# Editing a minibinder against a streptococcal RibD domain protein

The target is the riboflavin biosynthesis protein RibD C-domain-containing protein from Streptococcus.

Target sequence: MQSRKLIAYLGLSLDGYIATLDERVDWLEAVEGEGDNGYGDFYAGIDTVLMGRKTYDWINQQMAYYPYPDKTNYVFTKNPLETPYATVITENPEDFVRRLKAQSGGDIWLCGGGCLVSSLLNSGLVDRLHLTFAPIILGKGISLYQNIRKEQTLELLDSRRHGQFVELIYQVNNEENNDISRKNQ

Starting minibinder: MSKFEEFVYEKYSELLAEYVKKIAKEKGLSEEEQEELFEKEFKRNYRPYKQLVLSGGAFASASDDN

Here is the predicted structure of the unmutated complex.
């Protein structure tokens, strides 16, 4: 059964951090890329963006306009939020994402943050990792992987060079999809 | 300008133009006022947009547990 893919698409330091401890990403700006580093093709293939509250707040604080107006947008938060840009989801993200992935449509961009990404990895719901590695060792920072409860194997689907960046595209092997596929045979 | 920066510049300009058109409709801005708004917001917001393209938006995450 083919379903929508939940894709974590993001940039990383070589040593696996998504940001400095004070949540800066300026270290990505010094790196020479190529074209759009694949962003346009990725963005064209998704119809839905999922983000946590803190990611939403950063966008709203930094920019006068919302950057994803042509997509369906969801923000996960337990706290009050009024926004014209997204539907606010207060329920458990796992439950919502299971229902969302059961619908037909394009792929779903799991924009972040790392807590949300890691939670959904633990639930077996993330299908792909599109990781663009910058040639920088930060030494410390905010890790993409937080509280991962068990080893998760990956299958390399593609690798691409973008100037000084390397993009790795992995499929995440998960037991839930395997169980569904086996039962449907 | 690198091809990366050229792309980001173009995409950001498109998004900003849509925002300016919306505000102009809501507030009745003249063409000159629209140009002034565009230039002001471009200077302010281009770098955050570039950061979003490079990072994917994940970076603000350590306490974002919902």
């Amino acid at each position: 059964m083919q379903s929508r893919k939940l894709i974590a698409y993001l940039g990383l330091s070589l040593d696996g951090y998504i940001a400095t401890l004070d949540e800066r990403v300026d270290w990505l700006e010094a790196v020479e890329g190529e074209g759009d580093n694949g962003y346009g093709d990725f963005y064209a293939g998704i119809d839905t963006v999922l983000m946590g509250r803190k990611t939403y707040d950063w966008i709203n604080q930094q920019m006068a306009y919302y950057p994803y107006p042509d997509k369906t947008n969801y923000v996960f938060t337990k706290n009050p939020l009024e926004t014209p840009y997204a539907t606010v989801i207060t329920e458990n993200p796992e439950d919502f994402v299971r229902r969302l992935k059961a619908q037909s449509g394009g792929d779903i961009w799991l924009c972040g943050g790392g807590c949300l990404v890691s939670s959904l990895l633990n639930s077996g719901l993330v299908d792909r990792l599109h990781l663009t590695f910058a040639p920088i060792i930060l030494g410390k920072g905010i890790s993409l992987y937080q509280n991962i409860r068990k080893e998760q194997t990956l299958e390399l689907l593609d690798s691409r060079r973008h100037g000084q960046f390397v993009e790795l595209i992995y499929q995440v092997n998960n037991e839930e999809n395997n169980d569904i596929s086996r039962k449907n045979q | 300008m690198s091809k990366f920066e050229e792309f980001v510049y173009e995409k950001y300009s498109e998004l900003l133009a849509e925002y300016v058109k919306k505000i102009a409709k809501e507030k009745g801005l003249s063409e000159e006022e629209q140009e002034e708004l565009f230039e002001k917001e471009f200077k302010r917001n281009y770098r955050p947009y570039k950061q979003l393209v490079l990072s994917g938006g994940a970076f603000a995450s350590a306490s974002d547990d919902n």

All structures here are computer models, and every change in binding is predicted from them rather than measured.

Trial 1. The edits Lys11→Arg, Glu35→Lys and Tyr49→Phe give a predicted gain over the starting design. In the binder's first helix, Lys11 has no steady partner, whereas arginine forms a salt bridge with target Asp70, hydrogen bonds to the Pro67 backbone, and both touches and hydrogen bonds to Tyr43. Its broad guanidinium group suits this cluster of acceptors. In the second helix, Phe49 keeps the tyrosine's contacts with target Met63 and Pro67 and adds Tyr39, in a greasy patch that may have little use for a hydroxyl. Position 35, in the same helix, has no lasting contact either way. The edits share the credit, and this design becomes the parent sequence.

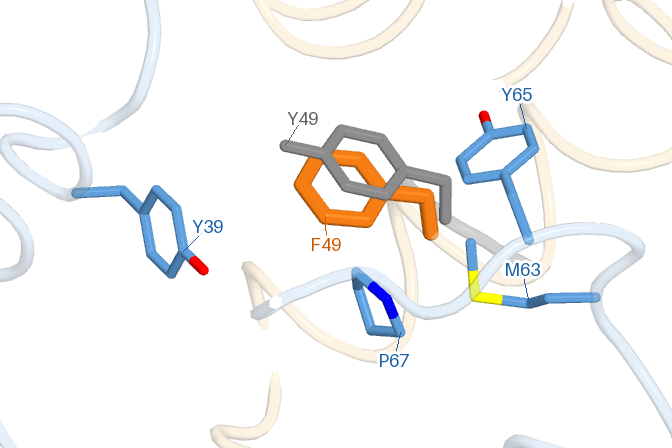
Tyr49→Phe beside target Tyr39, Met63, Tyr65 and Pro67, with the old side chain in gray, the new one in orange and target residues in blue. Only one of the repeated predictions is pictured each time, with dashes for its possible hydrogen bonds; the description keeps to bonds found in a majority of the models.

Trial 2. With Tyr19→Trp, in the first helix, computed binding goes down. The tyrosine rests on target Ala64, and the larger indole keeps that contact, reaches Tyr65 and hydrogen bonds to the Ala64 backbone. Farther along the helix, however, binder Arg11 loses its hold on target Tyr43 and the Pro67 backbone. In this setting, the local improvement may come at the cost of a shifted helix. The parent sequence stays.

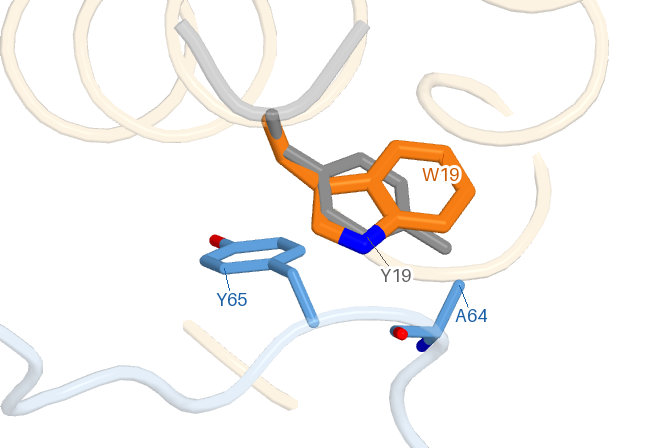
Tyr19→Trp near target Ala64 and Tyr65, with the old binder laid onto the new pose.

Trial 3. Asp64→Asn, in the binder's C-terminal loop, leaves predicted affinity essentially unchanged. The aspartate only grazes target Lys54 and Cys115, and the asparagine just brushes Lys54. Despite the nearby lysine, the negative charge seems to contribute little. The edit is not kept.

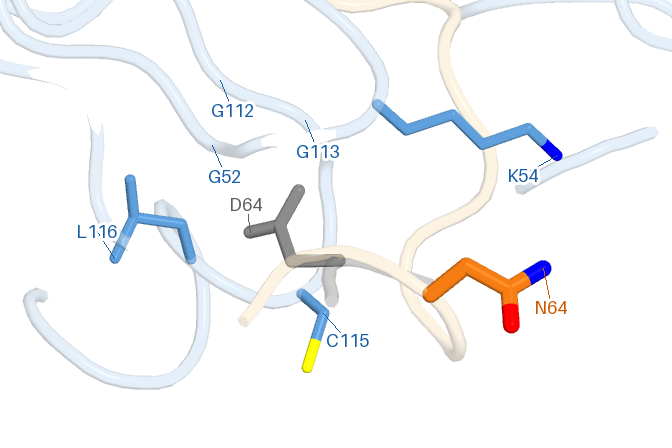
Asp64→Asn among target Gly52, Lys54, Gly112, Gly113, Cys115 and Leu116.

Trial 4. Arg11→Leu brings a large predicted loss. The variant has no reliable placement on the target, so its contacts cannot be read. Leucine can supply neither the salt bridge to target Asp70 nor the hydrogen bonds to Tyr43 and Pro67, which suggests that these polar links help locate the first helix. Because the edit stands alone, the result can be assigned to this position, and the parent sequence keeps Arg11.

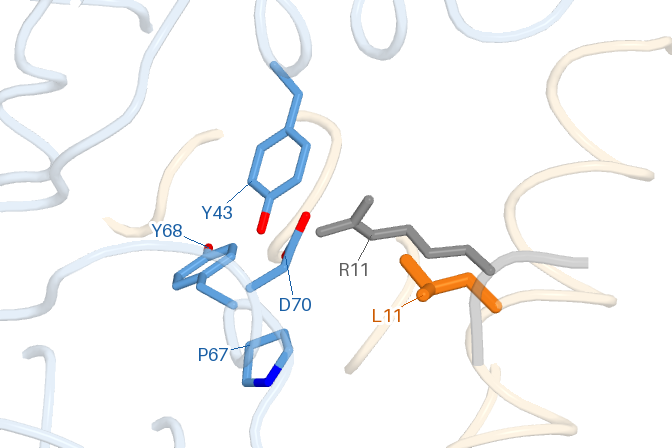
Arg11→Leu near target Tyr43, Pro67, Tyr68 and Asp70, with the variant laid onto the earlier design's pose.

Trial 5. After Arg11→Lys, Gln51→Lys and Ser61→Ala, predicted affinity is much lower. The modelled complex is too uncertain to interpret. Lysine at 11 retains the charge but offers fewer ways to hydrogen bond. In the second helix, Gln51 lies against target Val25 and hydrogen bonds to Glu29, a fit lysine may not reproduce, while Ser61 in the loop only skims the surface around target Lys54 and Thr55. The starting design docks with Lys11, so that edit is unlikely to be the whole explanation. None is carried forward.

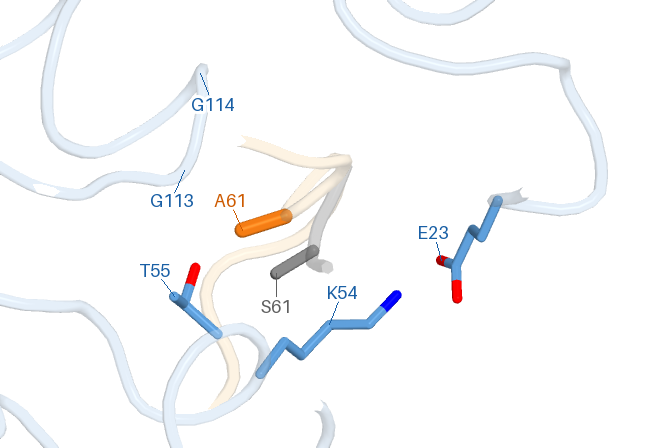
Ser61→Ala near target Glu23, Lys54, Thr55, Gly113 and Gly114.

Trial 6. Combining Leu15→Phe, Arg47→Met and Phe59→Tyr sends computed binding sharply down. No dependable binding geometry emerges. In the parent sequence, Leu15 of the first helix touches target Pro69, Arg47 of the second forms a salt bridge with Glu29, and Phe59 of the loop lies against Val25 and Trp58. Methionine cannot make that salt bridge, and the other edits add bulk or a hydroxyl at nonpolar contacts. Any of these could be responsible, and all are dropped.

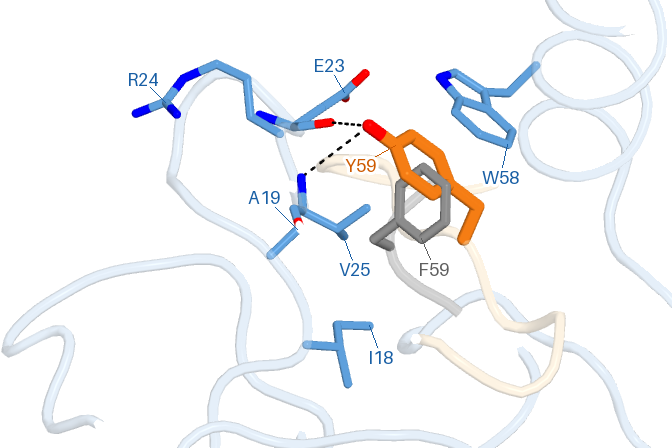
Phe59→Tyr among target Ile18, Ala19, Glu23, Arg24, Val25 and Trp58.

Trial 7. Predicted affinity is lower with Pro48→Glu, in the second helix. Both residues contact target Trp58 and Gln62, but glutamate puts a charge beside the aromatic ring without gaining a salt bridge, and it lacks proline's backbone rigidity. The first helix also seems to move: binder Lys3 and Phe4 gain contacts with target Gly35 and Leu15 reaches Pro67, while Arg11 and Tyr12 lose theirs with Pro67. Proline may help set how the helices lie on the target, and it stays.

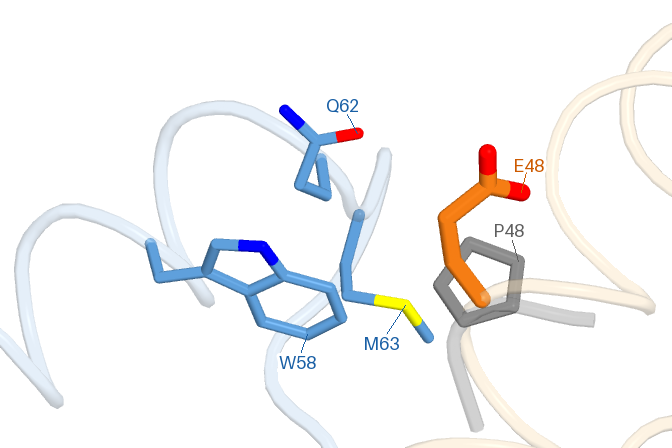
Pro48→Glu beside target Trp58, Gln62 and Met63.

Trial 8. The set Tyr19→Phe, Gln51→Arg and Ala60→Gly yields a predicted loss. Its position on the target is unresolved, leaving only the old contacts as a guide. Phenylalanine removes a hydroxyl near target Ala64, and arginine replaces the amide that hydrogen bonds to Glu29. Glycine deletes the methyl group resting on target Thr55 and Trp58 and may also loosen the binder's loop. These effects cannot be separated, and the parent sequence stands.

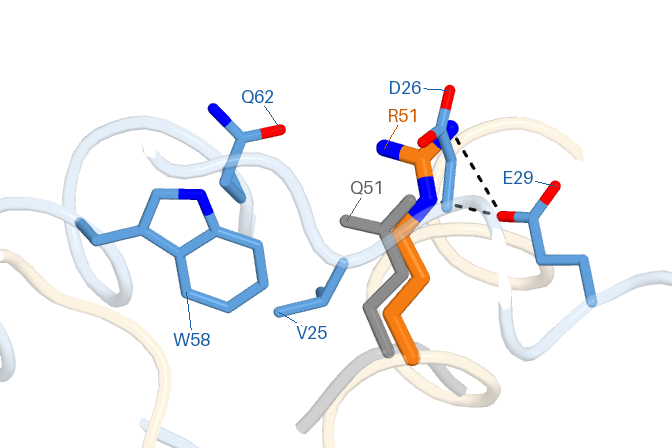
Gln51→Arg near target Val25, Asp26, Glu29, Trp58 and Gln62.

Trial 9. Computed binding goes far down with Phe49→Trp, Leu54→Gly and Ala62→Ser. There is no trustworthy model of how this variant docks. Glycine removes the side chain that fits against target Leu28, Glu29 and Phe165, and it tends to destabilize helices such as this second one. Tryptophan may crowd the space between target Tyr39, Met63 and Pro67, while serine makes a loop contact with Ile142 more polar. Each is a plausible cost, and none is kept.

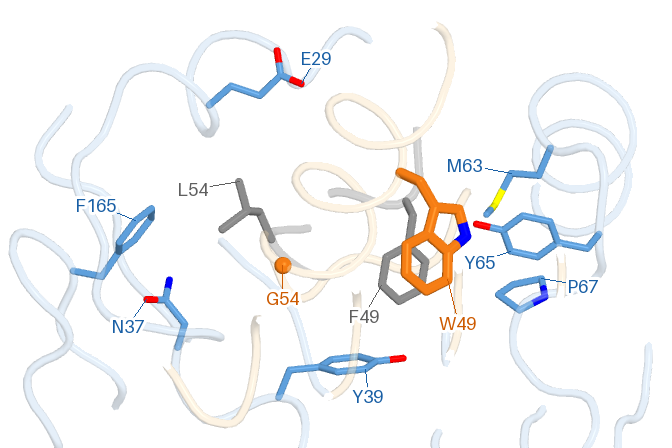
Leu54→Gly and Phe49→Trp near target Glu29, Asn37, Tyr39, Met63, Tyr65, Pro67 and Phe165, with the variant laid onto the earlier design's pose.

Trial 10. For Leu15→Glu, Arg44→His and Leu52→Ile, predicted affinity is lower. The new contacts are unknown because the docking is uncertain. Glutamate replaces a nonpolar contact with target Pro69 and could bring negative charge near Asp70. In the second helix, Arg44 only lightly meets target Gln62 and Ala64, whereas Leu52 sits against Trp58 and Ile59. Isoleucine is just as greasy but branches closer to the backbone, which may spoil the fit. The parent sequence is unchanged.

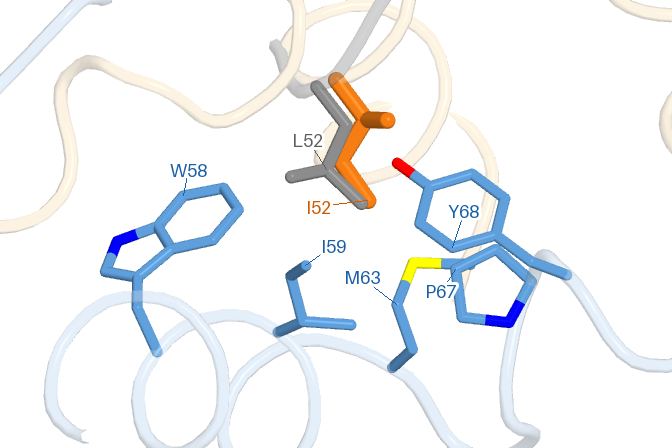
Leu52→Ile among target Trp58, Ile59, Met63, Pro67 and Tyr68.

Trial 11. Arg44→Tyr, Ser55→Trp and Asp65→Gln produce a large predicted loss. The variant finds no convincing place on the target. Ser55, at the end of the second helix, touches target Val25 and makes a backbone hydrogen bond with Gly11, an approach so close that tryptophan may not fit. In the loop, Asp65 lies against target Arg53 and hydrogen bonds to Thr77 and the Lys78 backbone, where a longer, neutral glutamine may serve less well. Position 44 has only light contacts to lose. All three edits are set aside.

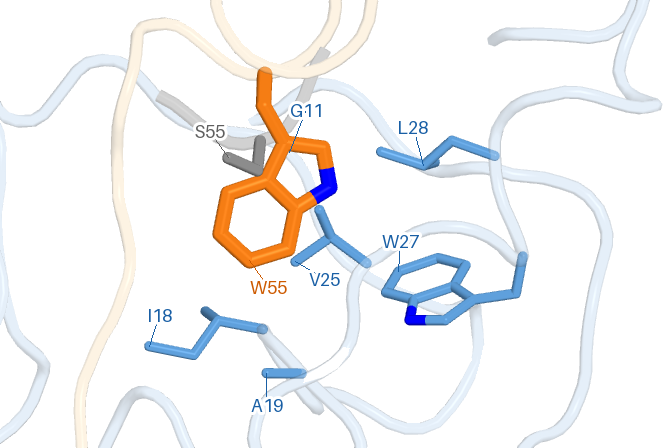
Ser55→Trp among target Gly11, Ile18, Ala19, Val25, Trp27 and Leu28.

Trial 12. With Leu15→Ile, Gln51→Arg and Asn66→Glu, computed binding goes down. Ile15 contacts target Tyr65 in place of Pro69. Arg51 stays against Val25 and turns the hydrogen bond with Glu29 into a salt bridge, and the previously unengaged last residue now brushes target Thr77 and Lys78. Meanwhile, binder Pro48 loses target Trp58. The contacts do not clearly explain the result, but a new salt bridge evidently does not guarantee a predicted gain. The parent sequence stays.

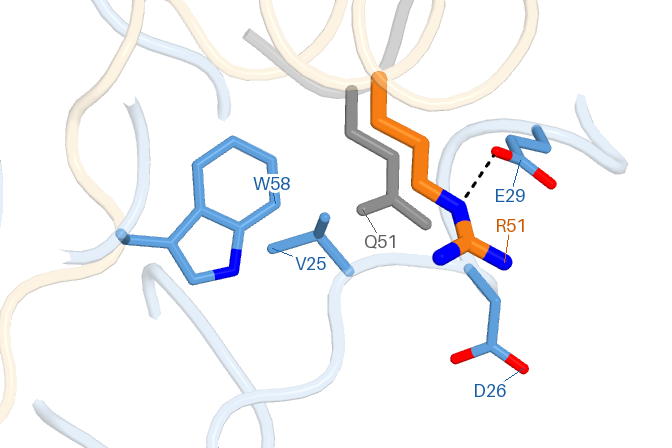
Gln51→Arg beside target Val25, Asp26, Glu29 and Trp58.

Trial 13. With Tyr19→Trp, Asn45→Ser and Ser63→Ala, computed binding goes up. Trp19 extends from target Ala64 onto Tyr65. In the second helix, Asn45 contacts both of these and hydrogen bonds to the Ala64 backbone, while the smaller serine touches only Met63. The loop residue at 63 remains marginal, grazing target Cys115. Binder Phe4 gains a backbone hydrogen bond to target Gly35 and Leu15 reaches Pro67, although Arg11 no longer rests on Tyr43. Since Trp19 alone gives a predicted loss in trial 2, its effect appears to depend on its companions, perhaps because Ser45 leaves room for the indole. All three edits enter the parent sequence.

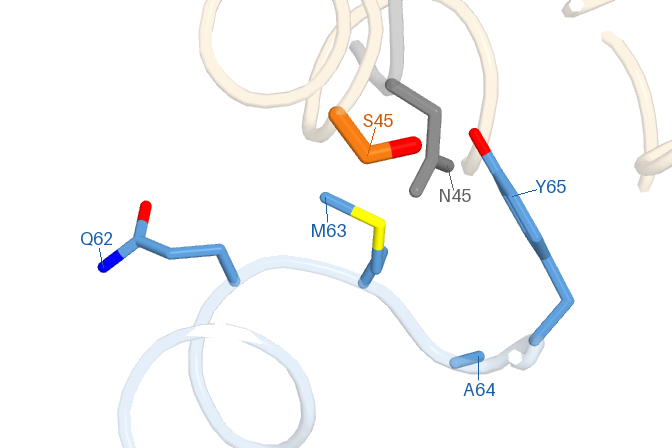
Asn45→Ser beside target Gln62, Met63, Ala64 and Tyr65.

Trial 14. Tyr12→Ala, in the first helix, gives a predicted gain. The tyrosine lies against target Tyr65, which alanine scarcely reaches, but binder Ser45 and Phe49 now both contact that ring. Removing bulk may let Tyr65 settle between the helices, and alanine also favors helical structure. Hydrogen bonds from binder Glu41 to target Ala64 and from the binder's Asp65 backbone to target Asn79 are lost, apparently at an acceptable cost. Ala12 joins the parent sequence.

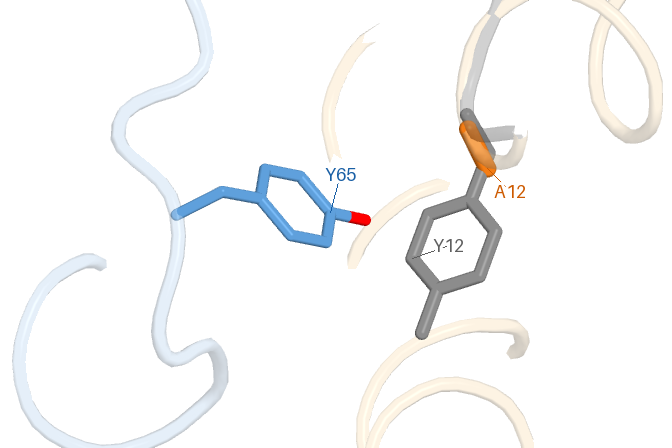
Tyr12→Ala beside target Tyr65.

Trial 15. Glu10→Lys, Glu18→Ala and Ile23→Gln leave computed binding about level. All lie in the first helix, and none has a persistent contact with the target before or after. That probably explains why sizeable changes in charge and polarity matter so little here. They are not adopted.

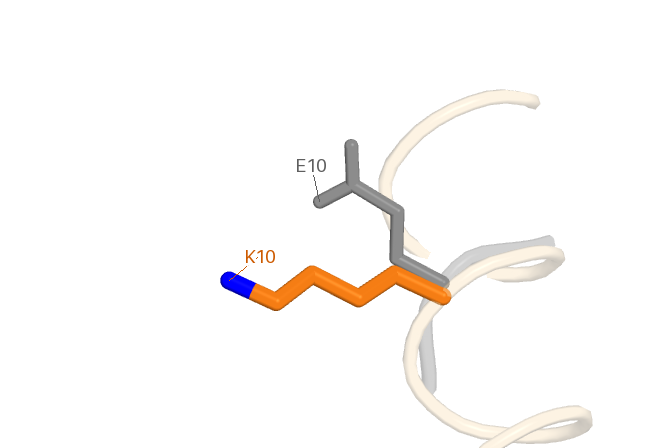
Glu10→Lys, with no target residue close enough to be drawn.

Trial 16. Predicted affinity is far lower with Pro48→Asn, Val53→Trp and Ser55→Ile, all in the second helix. Asn48 hydrogen bonds to target Gln62 but gives up Trp58. Trp53 adds target Asp36 to the valine's contact with Tyr39, and Ile55 adds Leu28 while keeping Val25 and the backbone bond to Gly11. Elsewhere, binder Phe7 loses target Tyr39, Arg44 loses its bond to the Gln62 backbone, and Ser45 loses Tyr65. The larger side chains may displace their neighbors, and losing the proline may contribute, as in trial 7. The parent sequence is retained.

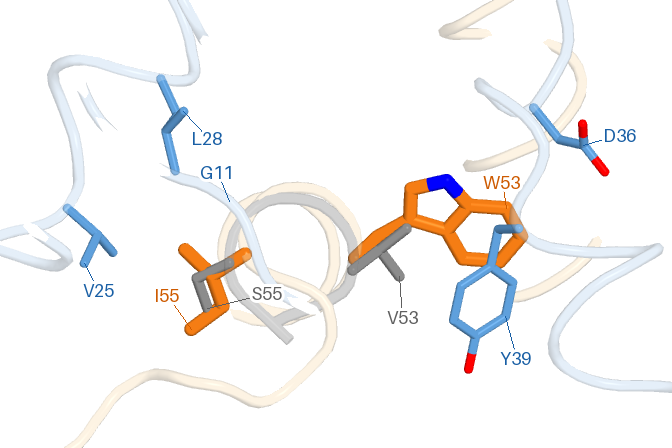
Ser55→Ile and Val53→Trp near target Gly11, Val25, Leu28, Asp36 and Tyr39.

The best design is the one from trial 14, carrying Lys11→Arg, Tyr12→Ala, Tyr19→Trp, Glu35→Lys, Asn45→Ser, Tyr49→Phe and Ser63→Ala. Its predicted affinity is far higher than the starting design's, and its interface is modelled with confidence.

Final sequence: MSKFEEFVYERASELLAEWVKKIAKEKGLSEEEQKELFEKEFKRSYRPFKQLVLSGGAFASAADDN

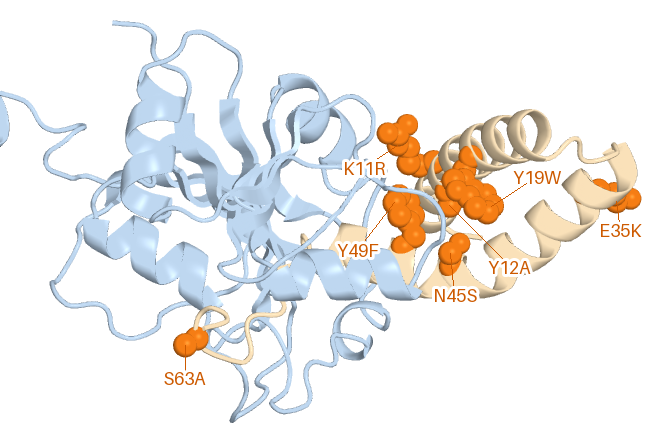
The whole final complex, with the target in pale blue, the binder in pale orange and side chains that differ from the start as orange spheres.

Against this target, the predictions favor a snug, largely nonpolar fit secured by polar anchors. On the binder's first helix, they favor arginine at 11 opposite target Asp70, with Phe4 and Phe7 near target Asp36. Around target Tyr65, they favor Leu15, Leu16, Trp19 and Phe49 together with small residues at 12 and 45.

On the second helix, the preferred design keeps Pro48 and Leu52 against target Trp58, Val53 against Tyr39, Leu54 against Leu28 and Phe165, and Arg47 and Gln51 as partners for Glu29. Binder Ser55 and Ala58 make backbone hydrogen bonds to target Gly11 and Cys111, while Phe59 covers Val25 and Trp58 and Asp65 bonds to Thr77 and Asn79. Support for most of these comes from modelled contacts and combined edits.

The single edits argue most directly against leucine at 11, glutamate at 48, tyrosine at 12 in the Trp19 design, and Trp19 without its accompanying changes. The combined edits also caution against bulk at 53 and 55 and glycine at 54, whereas positions 10, 18, 23 and 64 appear tolerant. Throughout, the predictions favor a new contact only when the rest of the interface can accommodate it.